The starting design is a nanobody of 114 residues, modelled against SecB, a bacterial protein-export chaperone.

Target sequence: MSDTPASPNNAAGPAGANPQNPPSLTVLAQYVKDLSFENPRAPEVYQANEAPKIDVNVDVQGRQLHTDQYEIELSVAARANQGDSAEVMFVTEATYAGIFEIKNVPKEQLEMLMLVECPRLLFPFMRQIVADATRNGNFPPLMLEPIDFMGIYIANAQRKAAAAANPQTEPAS

Starting binder sequence: QVQLVESGGGLVQVGGSLRLSCVVSGSDFSKYVMGWYRQAPGKRREMVADIFRRGGTFYAGSVKGRFTISRDNAKKTSYLQMNNVKPEDTGVYYCRLYRSSDYWGQGTQVTVSS

Modelled complex:
Amino acid sequence: MSDTPASPNNAAGPAGANPQNPPSLTVLAQYVKDLSFENPRAPEVYQANEAPKIDVNVDVQGRQLHTDQYEIELSVAARANQGDSAEVMFVTEATYAGIFEIKNVPKEQLEMLMLVECPRLLFPFMRQIVADATRNGNFPPLMLEPIDFMGIYIANAQRKAAAAANPQTEPAS
Amino acid sequence: QVQLVESGGGLVQVGGSLRLSCVVSGSDFSKYVMGWYRQAPGKRREMVADIFRRGGTFYAGSVKGRFTISRDNAKKTSYLQMNNVKPEDTGVYYCRLYRSSDYWGQGTQVTVSS
Repeated sequence: MSDTPASPNNAAGPAGANPQNPPSLTVLAQYVKDLSFENPRAPEVYQANEAPKIDVNVDVQGRQLHTDQYEIELSVAARANQGDSAEVMFVTEATYAGIFEIKNVPKEQLEMLMLVECPRLLFPFMRQIVADATRNGNFPPLMLEPIDFMGIYIANAQRKAAAAANPQTEPAS
Repeated sequence: QVQLVESGGGLVQVGGSLRLSCVVSGSDFSKYVMGWYRQAPGKRREMVADIFRRGGTFYAGSVKGRFTISRDNAKKTSYLQMNNVKPEDTGVYYCRLYRSSDYWGQGTQVTVSS
């Protein structure tokens, strides 16, 4: 009953992908897990003449929920100071997450997809969340610059490798 | 009503390590940014490290890679692990608790000797 004709191109081997189980990445859900904004010197802060000096911290966390299903969290913390002073103008924190289904991907590529590609997909939403929070604080909207998620991933992997190579791991306290 | 008490300061040799602690009472510690600042004699107070309530961190360039800030919300305590200390790390170290309010500790002296 099942007659499979010979491939007309018998001289070429396959390129590597398994056509019956192709790799895939699917976004199943996205959501804010945490959002905060503090504007503690309002309204006096609006009279400041010095431009805010803004520092931004970015963190990416991933965890497995089920077979082929992962939660990826993109966290941003931003602090605006008045010039070089310790006087805070605003503080904001946000964690934006998604549930991703990642199938048929080699183990060595899985971590990179989780910690580089997934947060790239979440980033435009995080950018809007931060911009809206700062705009609602009566500041010029903070438009996050593109984030180098590959650079973050590499730096974290280097720290993990250095910690594992240290022969004097943390002594018991 | 809010009290911040630093401890763990003292004398440390160049290249050595020291761990500072800041215990907070009278507030909901978990809602605040926790920071460490330092002041050398004749200098202005400068930021060393901050840790946000969900763990995001910032470091001064002069201490990045050598110092680590952490927090234990159950103990209402912040820590500053100071590794590979240098003479320029000498100063009074203050913990700071801020967000909607702004609180400072009394400070702890760190002296780095050769």

Residues are numbered sequentially along each chain, not by an antibody scheme. The nanobody lies across the target's strands, mainly using CDR2. Binder Phe52 and Phe58 rest on the surface around target Ala77, while binder Asp50 forms a salt bridge with target Arg79. Binder Arg53 and Arg99 reach the target's acidic Asp34, Glu38 and Glu93, and binder Tyr98 leans on target Val88 in a loop.

All structures and binding outcomes here come from computation, not from experiment. Each variant is compared with the reference, the best design up to that point.

## Position 54 in CDR2

Binder Arg54 lies against target Asp34 and makes a backbone hydrogen bond to Glu93. How does arginine 54 to tyrosine look for binding?

Prediction: Poor; modelled binding deteriorates, and the starting design remains the reference. The variant has no reliable pose from which to read contacts. A bulky neutral ring may suit these acidic neighbours less well than a flexible, positive side chain.

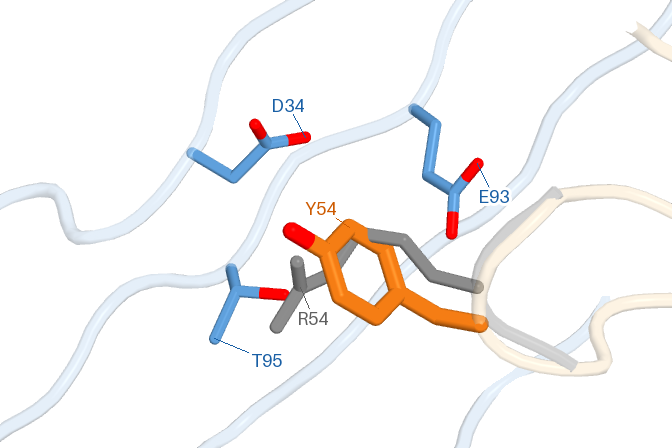
Arginine 54 to tyrosine, with the old side chain in gray, the new one in orange, and target Asp34, Glu93 and Thr95 in blue. In every panel, a dashed line is a polar contact in that particular model; the description keeps to bonds found in a majority of the models.

## Glutamine at position 58

Binder Phe58 covers target Asp55, Val56, Asn57 and Ala77. Is it true that the phenylalanine 58 to glutamine variant binds more poorly than the reference?

Prediction: Yes, it is expected to bind far more poorly, so Phe58 stays. The binder's placement becomes uncertain. Glutamine, being polar and flexible, probably cannot replace a flat hydrophobic ring spread over the strands.

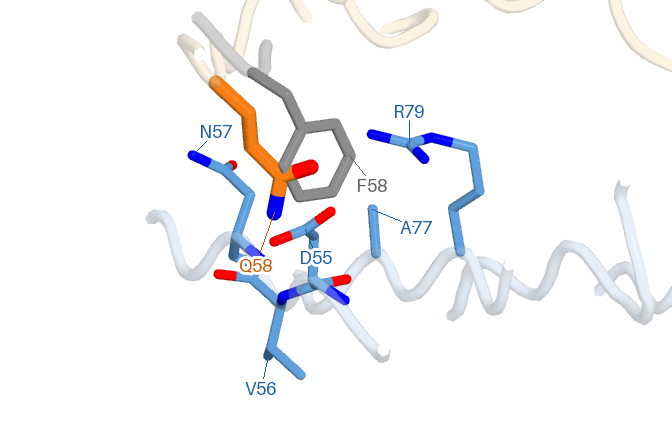
Phenylalanine 58 to glutamine, beside target Asp55, Val56, Asn57, Ala77 and Arg79.

## Position 57 in CDR2

Binder Thr57 makes a backbone hydrogen bond to the target's Asn57. Does threonine 57 to asparagine affect binding?

Prediction: It doesn't appear to, and the reference keeps threonine. The new asparagine makes the same backbone bond, which plausibly depends little on the side chain.

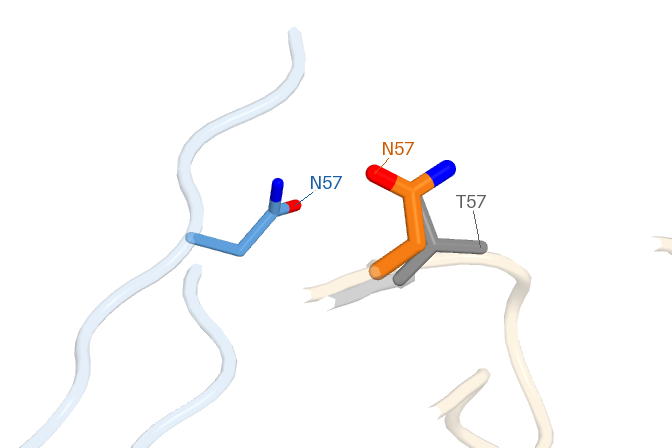
Binder threonine 57 to asparagine, beside target Asn57.

## Asparagine at position 50

Binder Asp50, in CDR2, forms a salt bridge with target Arg79. Does aspartate 50 to asparagine compromise binding?

Prediction: Yes, computed binding is severely compromised, and the substitution is dropped. No dependable bound arrangement emerges. Asparagine has nearly the shape of aspartate but no charge, which suggests that the charge is what matters opposite Arg79.

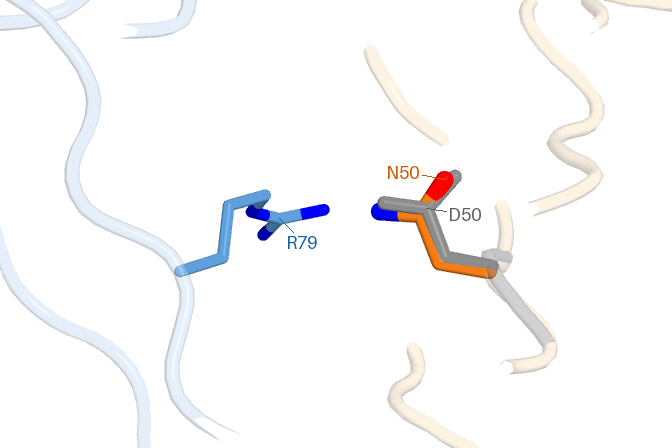
Aspartate 50 to asparagine near target Arg79, with the variant laid onto the earlier design's pose.

## Glutamine at position 50

The reference still pairs binder Asp50 with target Arg79. Would the aspartate 50 to glutamine variant outcompete it for the target?

Prediction: No, it would plausibly lose by a wide margin, so Asp50 stays. Its pose is again unresolved. A longer neutral amide does not make up for the missing acid, strengthening the inference that the salt bridge anchors the binder.

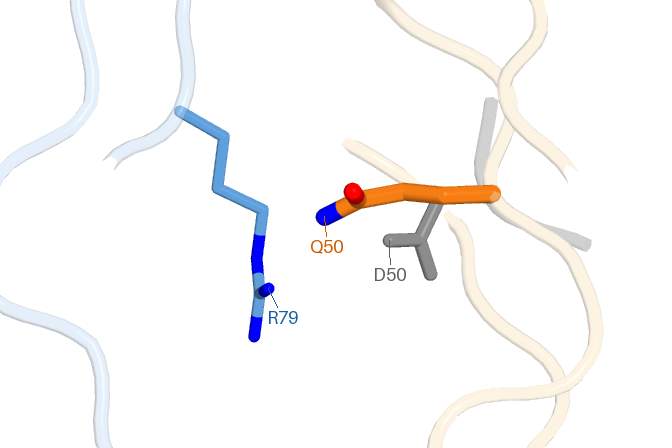
Aspartate 50 to glutamine, beside target Arg79.

## Threonine at position 53

Binder Arg53, in CDR2, forms salt bridges with target Asp34 and Glu93 and a hydrogen bond with Ser36. What is the likely effect of arginine 53 to threonine?

Prediction: Likely no real change, and the reference keeps arginine. Threonine gives up those bonds but nestles against target Glu93, hydrogen bonding to it through both side chain and backbone. These close contacts may offset the lost charge.

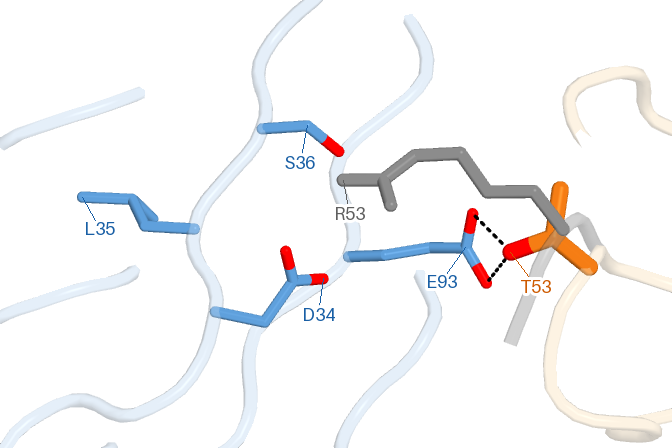
Arginine 53 to threonine, with target Asp34, Leu35, Ser36 and Glu93.

## Lysine at position 98

Binder Tyr98, in CDR3, rests on target Val88. How does tyrosine 98 to lysine look for binding?

Prediction: Very poor; modelled binding deteriorates sharply, and Tyr98 stays. The variant cannot be placed with confidence. Lysine probably offers the valine less packing surface than a ring does, and it may also bring a repelling charge near target Arg79.

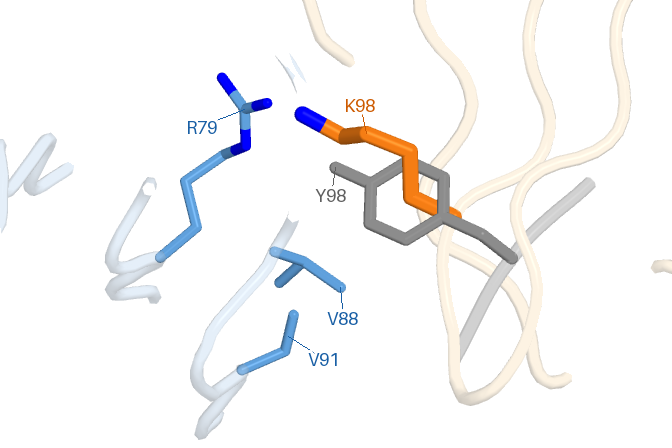
Tyrosine 98 to lysine, with target Arg79, Val88 and Val91.

## Position 56 in CDR2

Binder Gly56 only grazes target Asn57. Is it true that the glycine 56 to alanine variant binds more poorly than the reference?

Prediction: No, it is expected to bind far more strongly, and it becomes the reference. Alanine sits against target Asn57. Elsewhere, target Arg79 gains a hydrogen bond from binder Tyr37 and packing from binder Met47 and Asp50. The added methyl group may fill a small gap and stiffen CDR2, helping the binder settle around Arg79.

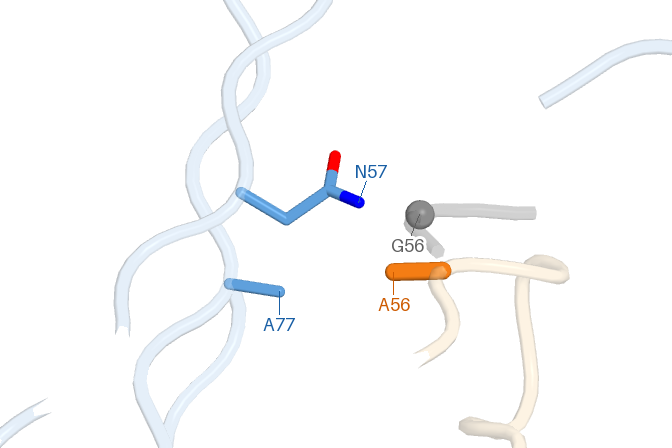
Glycine 56 to alanine, with target Asn57 and Ala77.

## Tyrosine at position 58

With Ala56 in place, binder Phe58 spans target Asp55, Val56, Asn57, Ala77, Ala78 and Arg79. Does phenylalanine 58 to tyrosine affect binding?

Prediction: It seems to: computed binding weakens greatly, so Phe58 stays. Of those partners, tyrosine keeps only Asp55. New bonds from binder Arg54 to target Glu73 and Ser75, and from binder Tyr98 to target Arg79, do not compensate. The site probably has no comfortable place for the added polar hydroxyl.

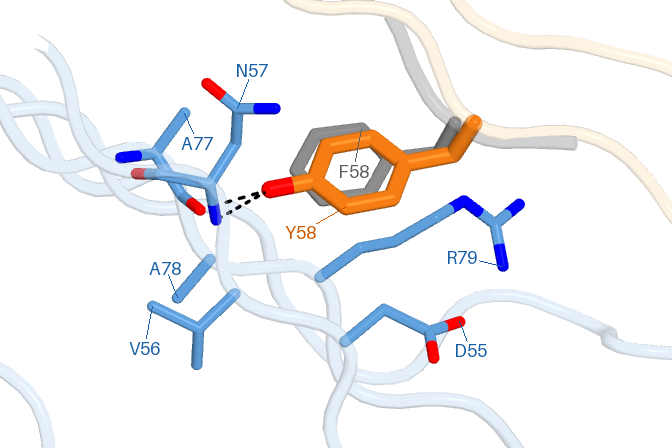
Phenylalanine 58 to tyrosine, with target Asp55 to Asn57 and Ala77 to Arg79.

## Proline at position 98

Binder Tyr98 now lies against target Pro40, Val88 and Val91. Does tyrosine 98 to proline compromise binding?

Prediction: Yes, modelled binding is badly compromised, and the reference is unchanged. Proline only brushes target Pro40 and Val88, and binder Phe58 loses contact with target Ala78. Like lysine, proline lacks the broad aromatic face this hydrophobic patch seems to favor, and it may also distort CDR3.

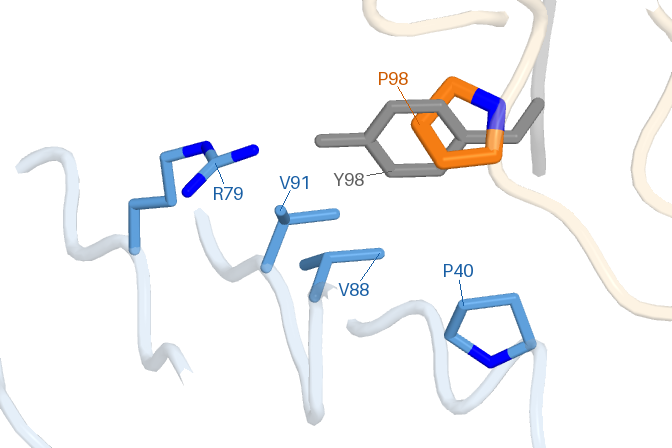
Tyrosine 98 to proline, with target Pro40, Arg79, Val88 and Val91.

## Position 102 in CDR3

Binder Asp102 has no lasting contact with the target. Would the aspartate 102 to glycine variant outcompete the reference?

Prediction: Yes, plausibly it would, and it becomes the reference, carrying Ala56 and Gly102. Glycine makes no consistent contact either, but the interface shifts. Binder Arg54 gains a salt bridge with target Glu73 and packing against Glu93, and binder Tyr98 gains a hydrogen bond to target Arg79. Binder Arg96 loses a salt bridge with target Glu87, while binder Phe58 and Arg99 lose their packing against target Ala78 and Glu38, respectively.

These mixed changes do not clearly explain the gain. A more flexible CDR3, or less negative charge near an acidic target, might contribute.

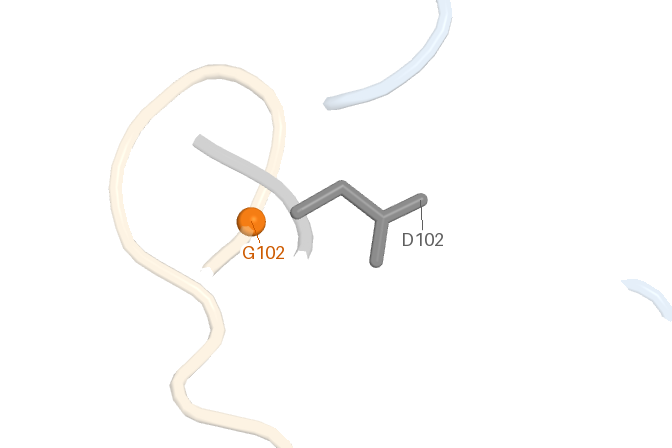
Aspartate 102 to glycine, with no target residue close enough to be drawn.

## Aspartate at position 58

Binder Phe58 now contacts target Asp55, Val56, Asn57, Ala77 and Arg79. What is the likely effect of phenylalanine 58 to aspartate?

Prediction: Likely a large loss in binding, so Phe58 stays. The model settles on no trustworthy pose. Aspartate removes the ring and would put a negative charge near target Asp55. Together with the glutamine and tyrosine variants, this suggests that the site needs a wholly nonpolar side chain of the right size.

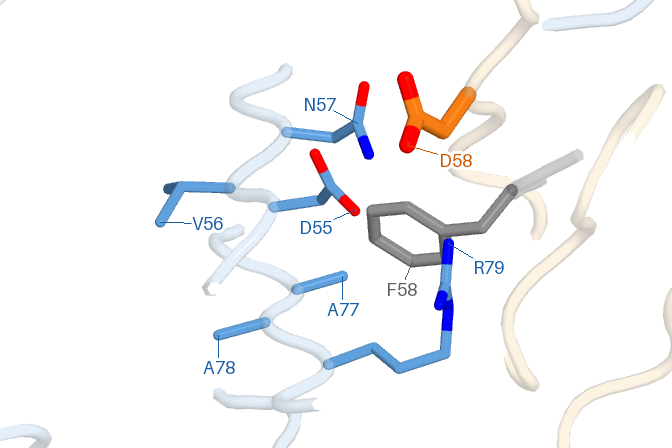
Phenylalanine 58 to aspartate, with target Asp55 to Asn57 and Ala77 to Arg79.

## Lysine at position 53

Binder Arg53 has salt bridges with target Asp34 and Glu93 and a hydrogen bond to Ser36. It also lies against Glu93 and makes a backbone hydrogen bond to it. How does arginine 53 to lysine look for binding?

Prediction: Promising: computed binding improves, and Lys53 joins Ala56 and Gly102 in the reference. Lysine keeps all these contacts except the Glu93 salt bridge, and binder Arg54 stops packing against Glu93. The contacts alone do not account for the improvement. The slimmer lysine may fit more easily, and the threonine variant also suggests that the Glu93 salt bridge is dispensable.

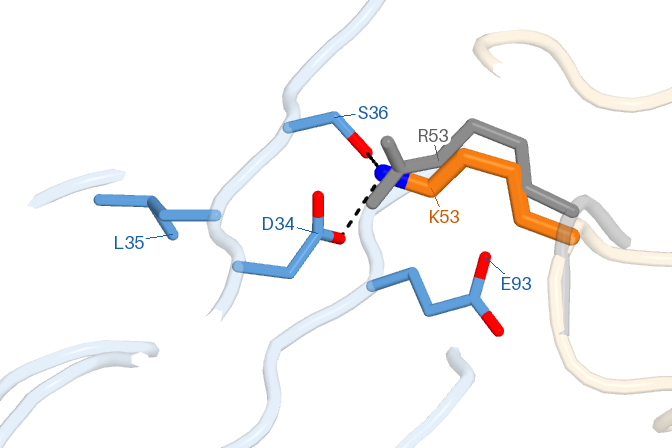
Arginine 53 to lysine, with target Asp34, Leu35, Ser36 and Glu93.

## Position 99 in CDR3

In the current reference, binder Arg99 only skims target Glu38. Is it true that the arginine 99 to lysine variant binds more poorly?

Prediction: No, expected binding is comparable, and the reference keeps arginine. Lysine's contact with Glu38 is just as marginal. Swapping one positive side chain for another probably matters little at so loose a contact.

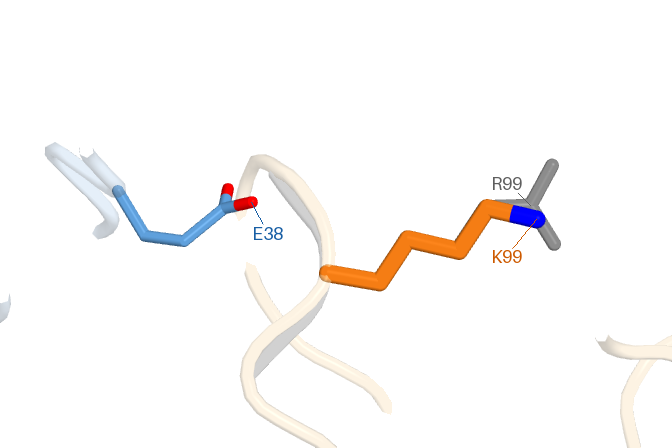
Arginine 99 to lysine, beside target Glu38.

## Position 100 in CDR3

Binder Ser100 makes a backbone hydrogen bond to target Glu38. Does serine 100 to arginine affect binding?

Prediction: It doesn't appear to, and serine stays. Arginine keeps the backbone bond without adding a salt bridge, which may explain why it makes little difference. Binder Tyr32 and Val33 gain packing against target Glu38 and Val91, respectively, with no clear predicted benefit.

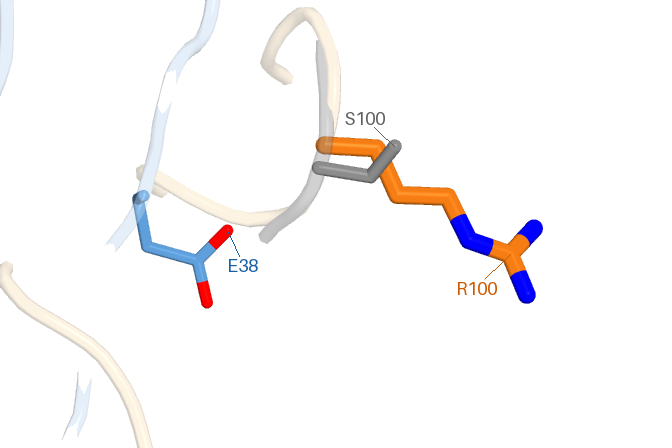
Serine 100 to arginine, beside target Glu38.

## What does SecB want from a binder?

The best design overall combines glycine 56 to alanine, aspartate 102 to glycine and arginine 53 to lysine. It is predicted to bind far better than the starting design, and its interface is modelled with confidence.

Final binder sequence: QVQLVESGGGLVQVGGSLRLSCVVSGSDFSKYVMGWYRQAPGKRREMVADIFKRGATFYAGSVKGRFTISRDNAKKTSYLQMNNVKPEDTGVYYCRLYRSSGYWGQGTQVTVSS

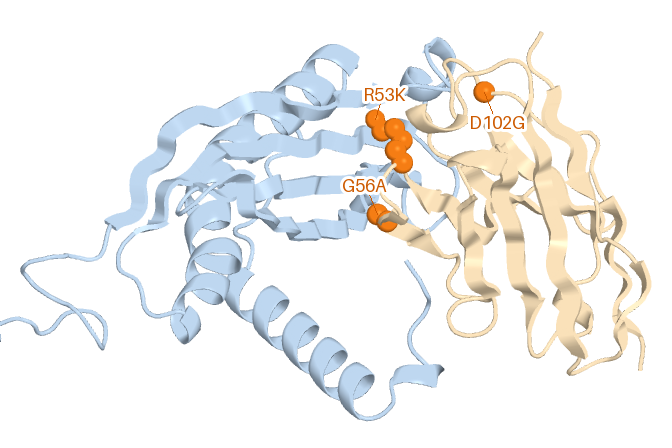
The whole final complex, with the target in pale blue, the binder in pale orange, and the side chains that differ from the start as orange spheres.

The predictions favor a negative charge at binder position 50 facing target Arg79, phenylalanine at 58 over the strands, and tyrosine at 98 against target Val88 and Val91. They also favor alanine over glycine at 56, lysine at 53 beside target Asp34 and Ser36, and glycine over aspartate at 102, away from direct contact. Arginine is preferred to tyrosine at 54, where it pairs with target Glu73. Binder Phe52 and the framework residues Tyr37 and Met47 also line the interface, although no variant tests them.

Binder positions 57, 99 and 100 tolerate the substitutions tried, probably because their contacts are loose or run through the backbone. The predictions argue most strongly against neutralizing Asp50, removing the aromatic ring of Tyr98, or adding polarity at Phe58, even a single hydroxyl.